The target is a phage Cro/CI transcriptional regulator.

Target sequence: MNKKIKKGKYDVLTISNYVLKYSKQKGYFINITKLMKLLYFIQAKELVENNKKCFNEKILAWEFGPAIYEVFEKYKLMFGLNGILTNDDESIDKKTKKIIESIVEKYSDKDAMDLTNQTHSSGPWKQYWEIDKNSIKNEIPVEEIKKFYSSDKGIKEIE

Starting minibinder: SLERMIRILRSEIQEDFITLANLKKLGDSAENLQDYEITKTDIAVLQPILAEVEAEYRRRFGN

This is the structural model for those sequences.
């Protein structure tokens, strides 16, 4: 029997805040579309390595790749995310910070459309986008995320 | 630097177009229509700025 995937400790906006803080400290450019792709890969890495969600919010199949409604809603009018000061977030444990930093560093030189195109051509996004291209509610199940990113091809995208 | 400014401006404008596409799918609520207009306005501000920065870059370093 497969082990049940554990619930996440953090809301996605807490994780988002740390991604933005870390990226700013490193001088990496980030916009909302890239932020949502990094969060998707962070969730994938957590699922594969620890059999748990990093955050509990749904990951949806949108036109420009995996998306998170709460993140879009929070940041859609915050133009220039690289210039936004973020609150200090000391609540995230060190193990989770390492997962976040690993993904941010891996993709530091990629722009939002590089990552969008990667998720369009690889992984579970396409299957769930094509169910109904007029829907913004198509969920990408975490089980499918874990399945793909545990595979020989998928694990290279998060290691 | 002028290269960095160009990259930032292009990224912001690209993100604004993506935001417009996402808002269009979310529907025609008064809030979404307002957000759509705000985003269009940001594009209208940024596009001439990008054009001027690109022209200055060409004057300094280009053909």
């Amino acid at each position: 029997m497969n082990k049940k995937i554990k619930k996440g400790k953090y809301d996605v906006l807490t994780i988002s805040n740390y991604v933005l803080k870390y990226s700013k400290q490193k001088g990496y450019f980030i916009n909302i579309t890239k932020l949502m792709k990094l969060l998707y890969f962070i969730q994938a890495k957590e699922l594969v390595e620890n059999n748990k969600k990093c955050f509990n919010e749904k990951i949806l199949a949108w036109e420009f790749g995996p998306a998170i409604y709460e993140v879009f809603e929070k940041y859609k009018l915050m133009f220039g995310l690289n210039g936004i000061l973020t609150n200090d977030d000391e609540s995230i444990d060190k193990k989770t910070k390492k997962i976040i930093e690993s993904i941010v560093e891996k993709y530091s030189d990629k722009d939002a459309m590089d990552l969008t195109n990667q998720t369009h051509s690889s992984g579970p996004w396409k299957q769930y986008w094509e169910i109904d291209k007029n829907s913004i509610k198509n969920e990408i199940p975490v089980e499918e995320i874990k399945k793909f990113y545990s595979s020989d091809k998928g694990i290279k995208e998060i290691e | 630097s002028l290269e960095r400014m160009i990259r930032i401006l292009r990224s912001e404008i690209q993100e604004d177009f993506i935001t417009l596409a996402n808002l269009k799918k979310l529907g025609d609520s008064a809030e979404n229509l307002q957000d759509y207009e705000i985003t269009k306005t940001d594009i209208a501000v940024l596009q001439p700025i990008l054009a001027e920065v690109e022209a200055e870059y060409r004057r300094r370093f280009g053909n």

All structures and effects on binding described here are computed predictions, and none has been tested by experiment.

The first variant, Gln14Tyr, scored below the starting design. Gln14, in the binder's first helix, had rested against the target's Met113, and with tyrosine there the complex could not be modeled reliably. A rigid ring may have been harder to accommodate than a flexible amide in this particular sequence. The starting design remained the current lead.

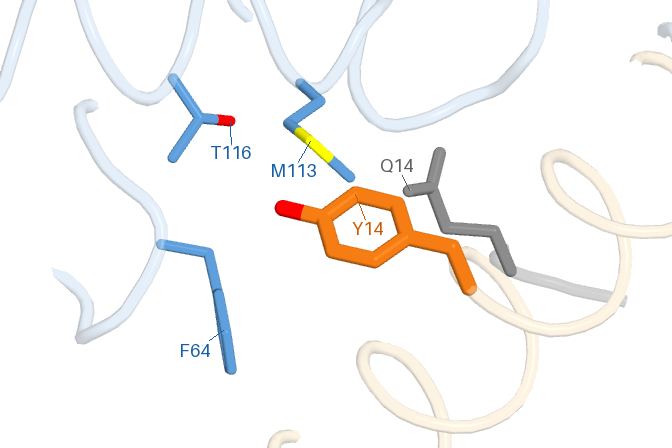
Gln14Tyr, with the old side chain in gray, the new one in orange, and the target's Phe64, Met113 and Thr116 in blue. Each close-up shows one of several predicted models, with close polar atoms joined by dashes; the text follows the consensus of the predictions, so the two can differ.

Arg4Lys with Glu15Arg scored far below the current lead and gave no dependable binding geometry. Binder Arg4 had made no consistent contact, whereas Glu15 had lain against the target's Asn31 and Ile32 and hydrogen-bonded to Thr33, including its backbone. That makes position 15 the likelier cause, since arginine is longer than glutamate and cannot stand in for it as a hydrogen-bond acceptor.

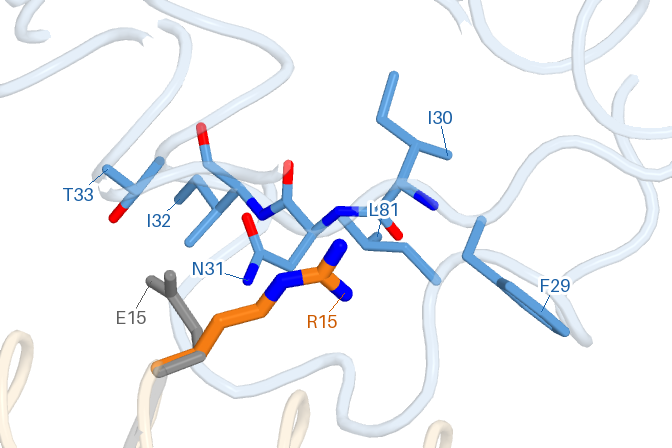
Glu15Arg overlaid on the earlier design's pose, near the target's Asn31, Ile32 and Thr33.

Pairing Glu12Gln with Ala21Gly put the design below the current lead. Gln12 kept the hydrogen bond to the backbone of the target's Gly80 and added contact with its Phe79. Gly21 lost the alanine's faint contact with the target's Glu63 and Phe64. Glycine also tends to destabilize helices, which could have outweighed any benefit at position 12.

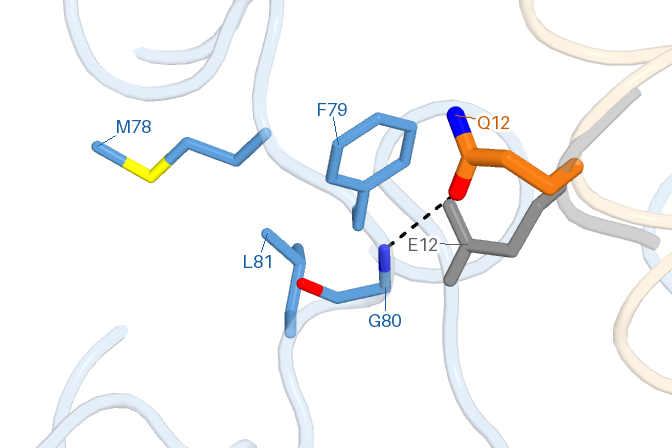
Glu12Gln beside the target's Met78, Phe79, Gly80 and Leu81.

A variant carrying Arg4Ser and Ile18Glu scored far below the current lead. Its placement on the target was uncertain, so only the old contacts offer a clue. Arg4 had no regular partner, but Ile18 had sat against the target's Phe64. Putting a carboxylate against that ring would probably cost both hydrophobic contact and the acid's hydration.

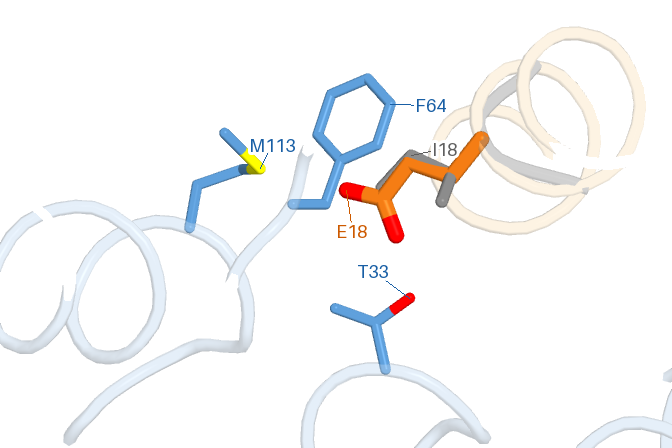
Ile18Glu superimposed on the earlier design's pose, with the target's Thr33, Phe64 and Met113.

Leu23Phe plus Ile38Glu also came in far below the current lead, with no trustworthy model of the complex. Leu23 in the first helix had touched the target's Phe72, and Ile38 in the second had covered its Leu77 and Phe79. Crowding by the larger ring, a charge on a hydrophobic patch, or both could account for the drop.

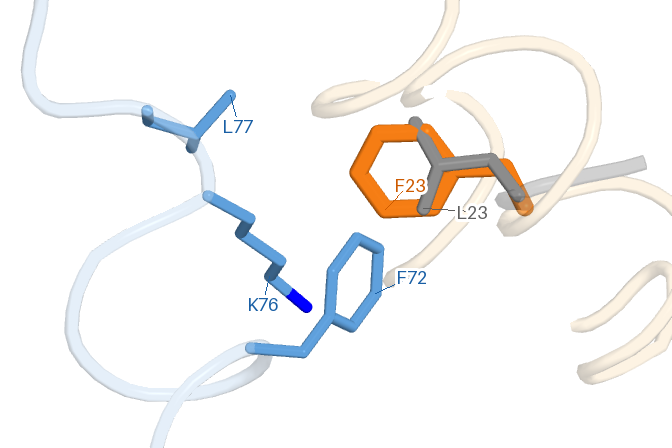
Leu23Phe and the target's Phe72, Lys76 and Leu77.

On its own, Asp16Asn scored about level with the current lead and was not kept. Asp16 had leaned on the target's Phe79, while the asparagine found no lasting partner. Binder Ile38 and Asp42 also lost contact with that ring as Glu12 gained it. The negative charge at position 16 therefore seemed dispensable.

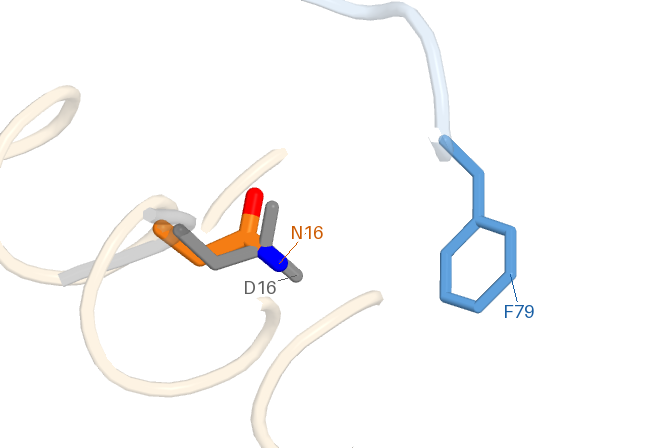
Asp16Asn next to the target's Phe79.

Glu12Gln combined with Leu26Phe scored above the current lead. Gln12 again added contact with the target's Phe79 while holding the bond to the Gly80 backbone. Phe26 kept the leucine's contacts with the target's Tyr69, Phe72 and Ile136 and also reached Trp62, a sensible fit for a ring in a largely aromatic patch. Elsewhere, binder Glu15 gained a hydrogen bond to the target's Asn31. The credit cannot be divided between the two mutations, and both were carried forward.

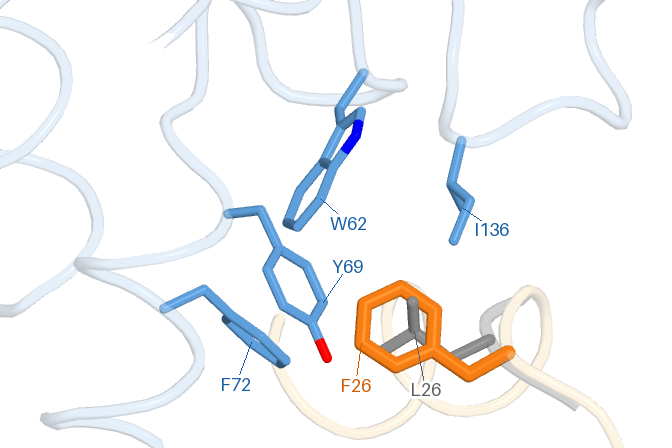
Leu26Phe among the target's Trp62, Tyr69, Phe72 and Ile136.

Next came Ile18Leu and Leu23Met, which together scored far below the current lead. Ile18 had contacted the target's Thr33 and Phe64, and Leu23 its Phe72, but the new variant could not be positioned with confidence. Both replacements are hydrophobic and similar in size to the originals, suggesting that at least one of these sites depended on side-chain shape.

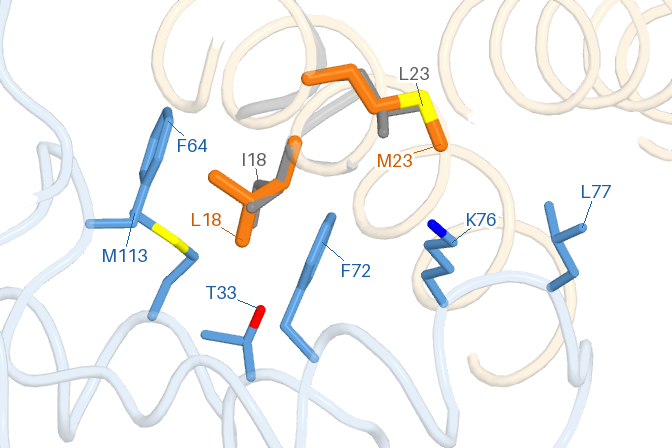
Ile18Leu and Leu23Met laid over the earlier design's pose, with target residues including Thr33, Phe64 and Phe72.

With Asn22Leu and Phe26Ile, the design fell below the current lead. Leu22 met the target's Trp62 and Phe72 just as the asparagine had. Ile26, however, retained only the target's Ile136 and lost Trp62, Tyr69 and Phe72, while binder Ile38 came off the target's Phe79. The contacts point toward position 26, where a side chain branched close to the backbone may not reach the aromatic cluster.

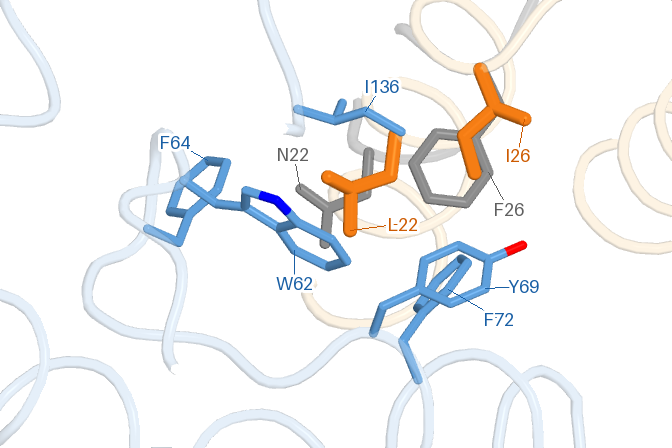
Phe26Ile and Asn22Leu with the target's Trp62, Phe64, Tyr69, Phe72 and Ile136.

Gln14Tyr, now alongside Gln12 and Phe26, scored below the current lead. The tyrosine touched the target's Met113, as glutamine had, but picked up nothing more, and binder Asp16 and Ile38 both lost the target's Phe79. In this setting the extra bulk may have shifted the binder without earning new contact.

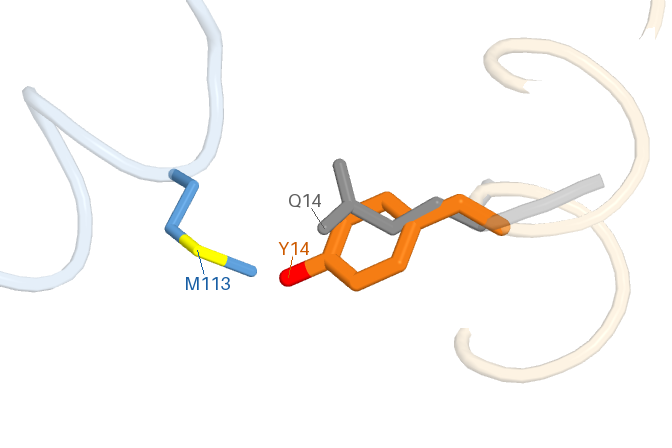
Gln14Tyr beside the target's Met113.

Gln14His likewise ended up below the current lead. Histidine kept the contact with the target's Met113, while binder Ile8 gained contact with the target's Phe29 and binder Glu15 settled against its Thr33. These contacts do not explain the lower score.

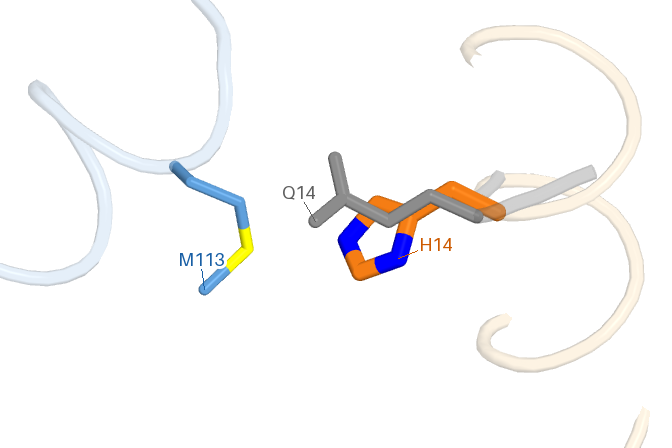
Gln14His beside the target's Met113.

In the second helix, Asp35Trp scored far below the current lead. Asp35 had formed a salt bridge with the target's Lys76 and touched its Leu77, and the tryptophan variant had no reliable bound arrangement. As a single mutation, it showed that this position was sensitive, although the cause could have been the lost charge pairing or the bulk of the indole.

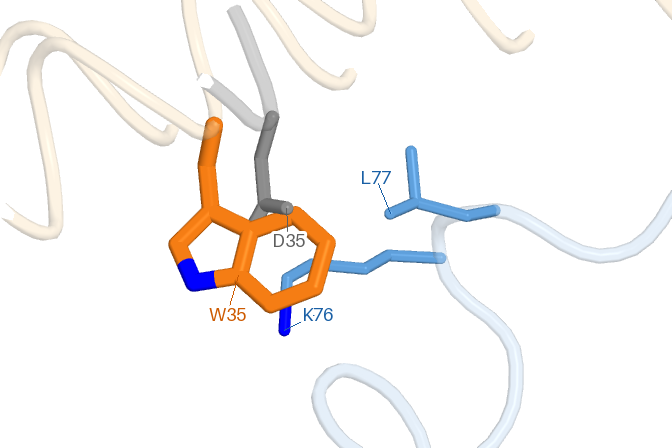
Asp35Trp with the target's Lys76 and Leu77.

Glu15Ser scored far above the current lead and replaced it. Serine gave up the contact with the target's Ile32 and the hydrogen bonds to Asn31 and the Thr33 backbone, yet still touched Asn31 and hydrogen-bonded to Thr33. The gains came earlier in the first helix: Arg4 bonded to the backbone of the target's Gly27, Ile8 met its Phe29, and Ser11 traded contact with that ring for a backbone hydrogen bond to the target's Asn31. A plausible reading is that a short polar side chain let the helix seat better while preserving a useful hydrogen bond.

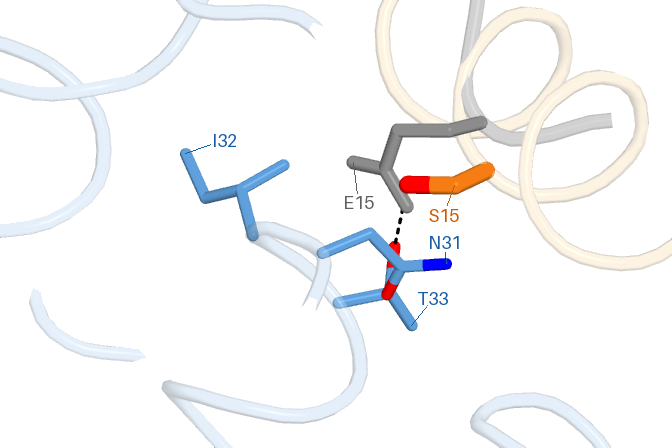
Glu15Ser near the target's Asn31, Ile32 and Thr33.

Ile8Ser together with Thr39Val roughly tied with the current lead, and neither was retained. Ser8 still touched the target's Phe29, and Val39 met its Phe79 as the similarly shaped threonine had. Binder Gln12 lost its interactions with the target's Phe79 and Gly80 at no evident net cost, so this part of the interface appeared fairly tolerant.

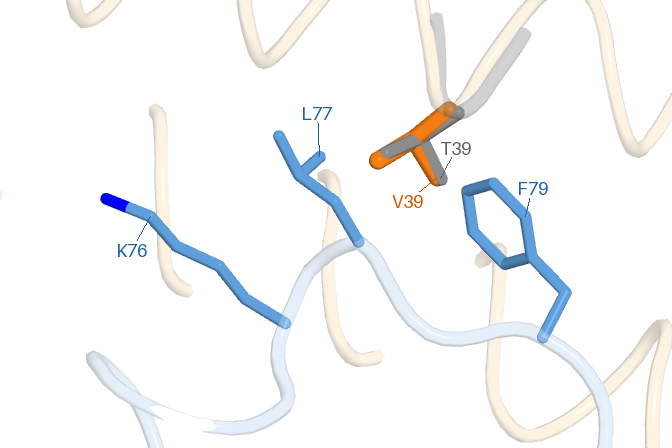
Thr39Val with the target's Lys76, Leu77 and Phe79.

The triple mutation Gln14Arg, Asp35Trp and Thr39Trp landed far below the current lead and yielded no convincing complex. Gln14 had only grazed the target's Met113, whereas Asp35 had paired with its Lys76 and Thr39 had touched its Phe79. Asp35Trp had already been very costly alone and may have sufficed here, so little can be concluded about the other two.

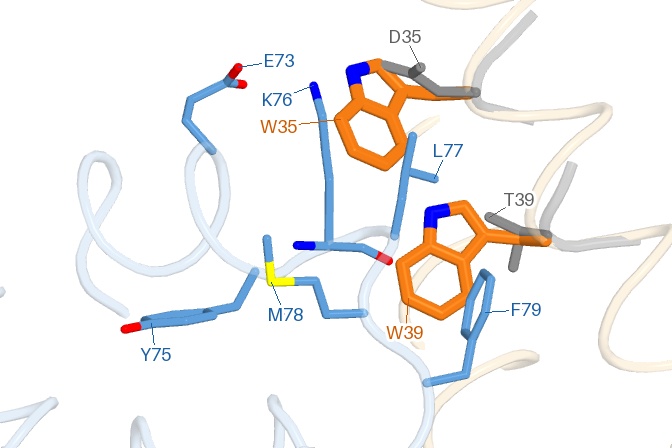
Asp35Trp and Thr39Trp overlaid on the earlier design's pose, with target residues including Lys76, Leu77 and Phe79.

Ser15Gly, Ile18Val and Ala21Leu jointly scored far below the current lead. Gly15 lost the hydrogen bond to the target's Thr33 and only skimmed the surface, while Val18 and Leu21 both still reached the target's Phe64. Binder Ser11 lost a hydrogen bond to the target's Asn31, and binder Lys25 and Thr39 parted from the target's Ile136 and Phe79, respectively. Removing the serine hydroxyl and loosening the helix with glycine is a reasonable explanation, though it was not isolated.

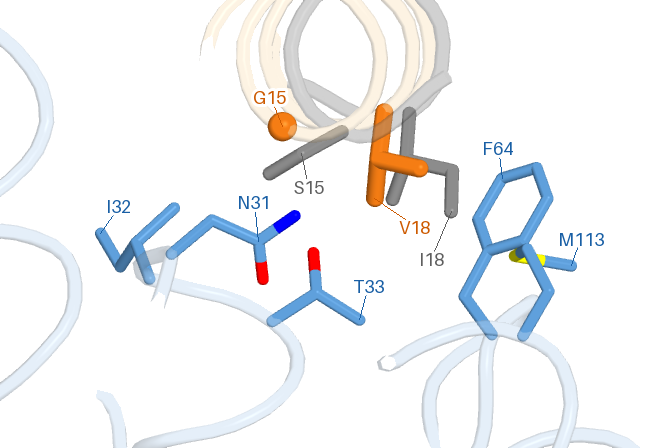
Ile18Val and Ser15Gly with the target's Asn31, Ile32, Thr33, Phe64 and Met113.

Asp16Ile with Ile18Val scored below the current lead. Val18 stayed on the target's Phe64, but Ile16, despite being more hydrophobic, did not take over the aspartate's contact with the target's Phe79. Binder Gln12 and Ile38 also slipped off that ring, and Gln12 moved its hydrogen bond from the target's Gly80 backbone to that of Phe79. New contacts from binder Ser15 and Thr19 apparently did not make up for this, and the smaller valine may have contributed too.

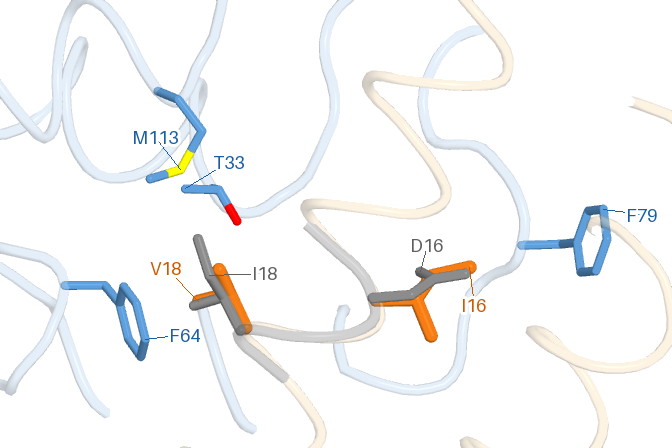
Ile18Val and Asp16Ile with the target's Thr33, Phe64, Phe79 and Met113.

Combining Gln14Tyr, Phe26Leu and Gln34Arg lifted the design above the current lead, and all three were kept. Where Gln14 had just brushed the target's Met113, Tyr14 lay against its Ala112, Met113 and Thr116. Leu26 held the same target partners as the phenylalanine, including Trp62, so a ring was not needed to reach them. Position 34 made no stable contact before or after. Binder Glu31 gained a salt bridge to the target's Lys76, while binder Lys25 and Thr39 lost their contacts with the target's Ile136 and Phe79.

Tyrosine at position 14 had lowered the score twice when its neighbor was Glu15. Ser15 may have allowed the ring to settle against the target, but the two accompanying mutations prevent a firm attribution.

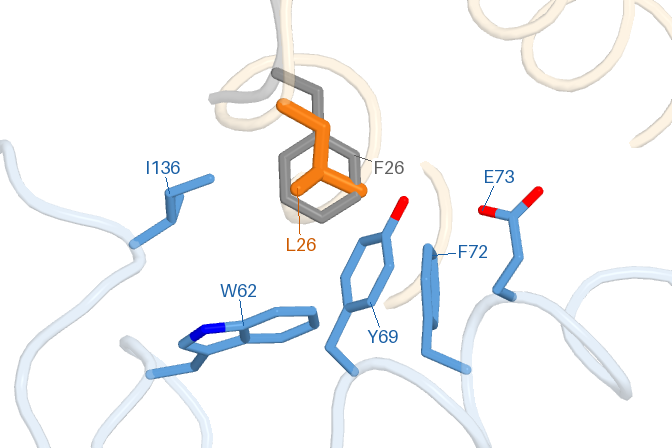
Phe26Leu among the target's Trp62, Tyr69, Phe72, Glu73 and Ile136.

That variant was the best overall, scoring far above the start with a confidently predicted interface. Its net mutations were Glu12Gln, Gln14Tyr, Glu15Ser and Gln34Arg.

Final sequence: SLERMIRILRSQIYSDFITLANLKKLGDSAENLRDYEITKTDIAVLQPILAEVEAEYRRRFGN

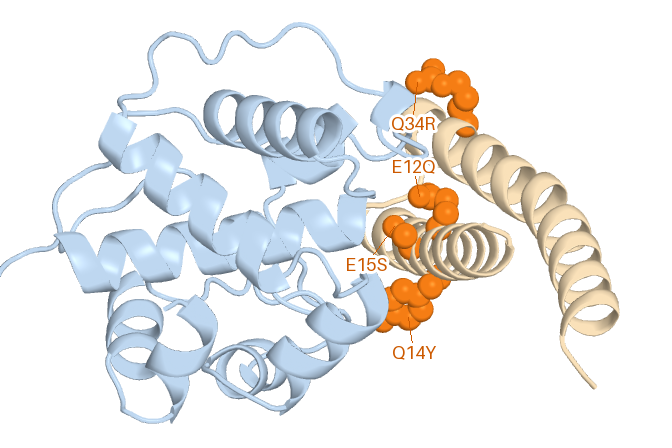
The whole final complex, with the target in pale blue, the binder in pale orange, and side chains that differ from the start as orange spheres.

The predictions favored a binder whose first helix covered the target's aromatic residues with well-fitted side chains: Ile18 and Ala21 on Phe64, Thr19 and Leu23 on Phe72, Asn22 on Trp62 and Phe72, and leucine or phenylalanine at position 26 in the cluster around Tyr69. The clearest single gain came from a small hydrogen-bonding serine at binder position 15, facing the target's Asn31 and Thr33. With that serine present, Tyr14 could lie along the target helix bearing Met113. Binder Gln12, Asp16, Ile38 and Asp42 surrounded the target's Phe79, and the binder's acidic Asp35 and Glu31 paired with the target's Lys76.

The predictions disfavored tryptophan at binder position 35, and tyrosine or histidine at 14 next to Glu15. On the less direct evidence of combined mutations, they also argued against arginine or glycine at 15, glycine at 21, acids at the hydrophobic positions 18 and 38, isoleucine at 16 or 26, and even conservative reshaping of Ile18 and Leu23.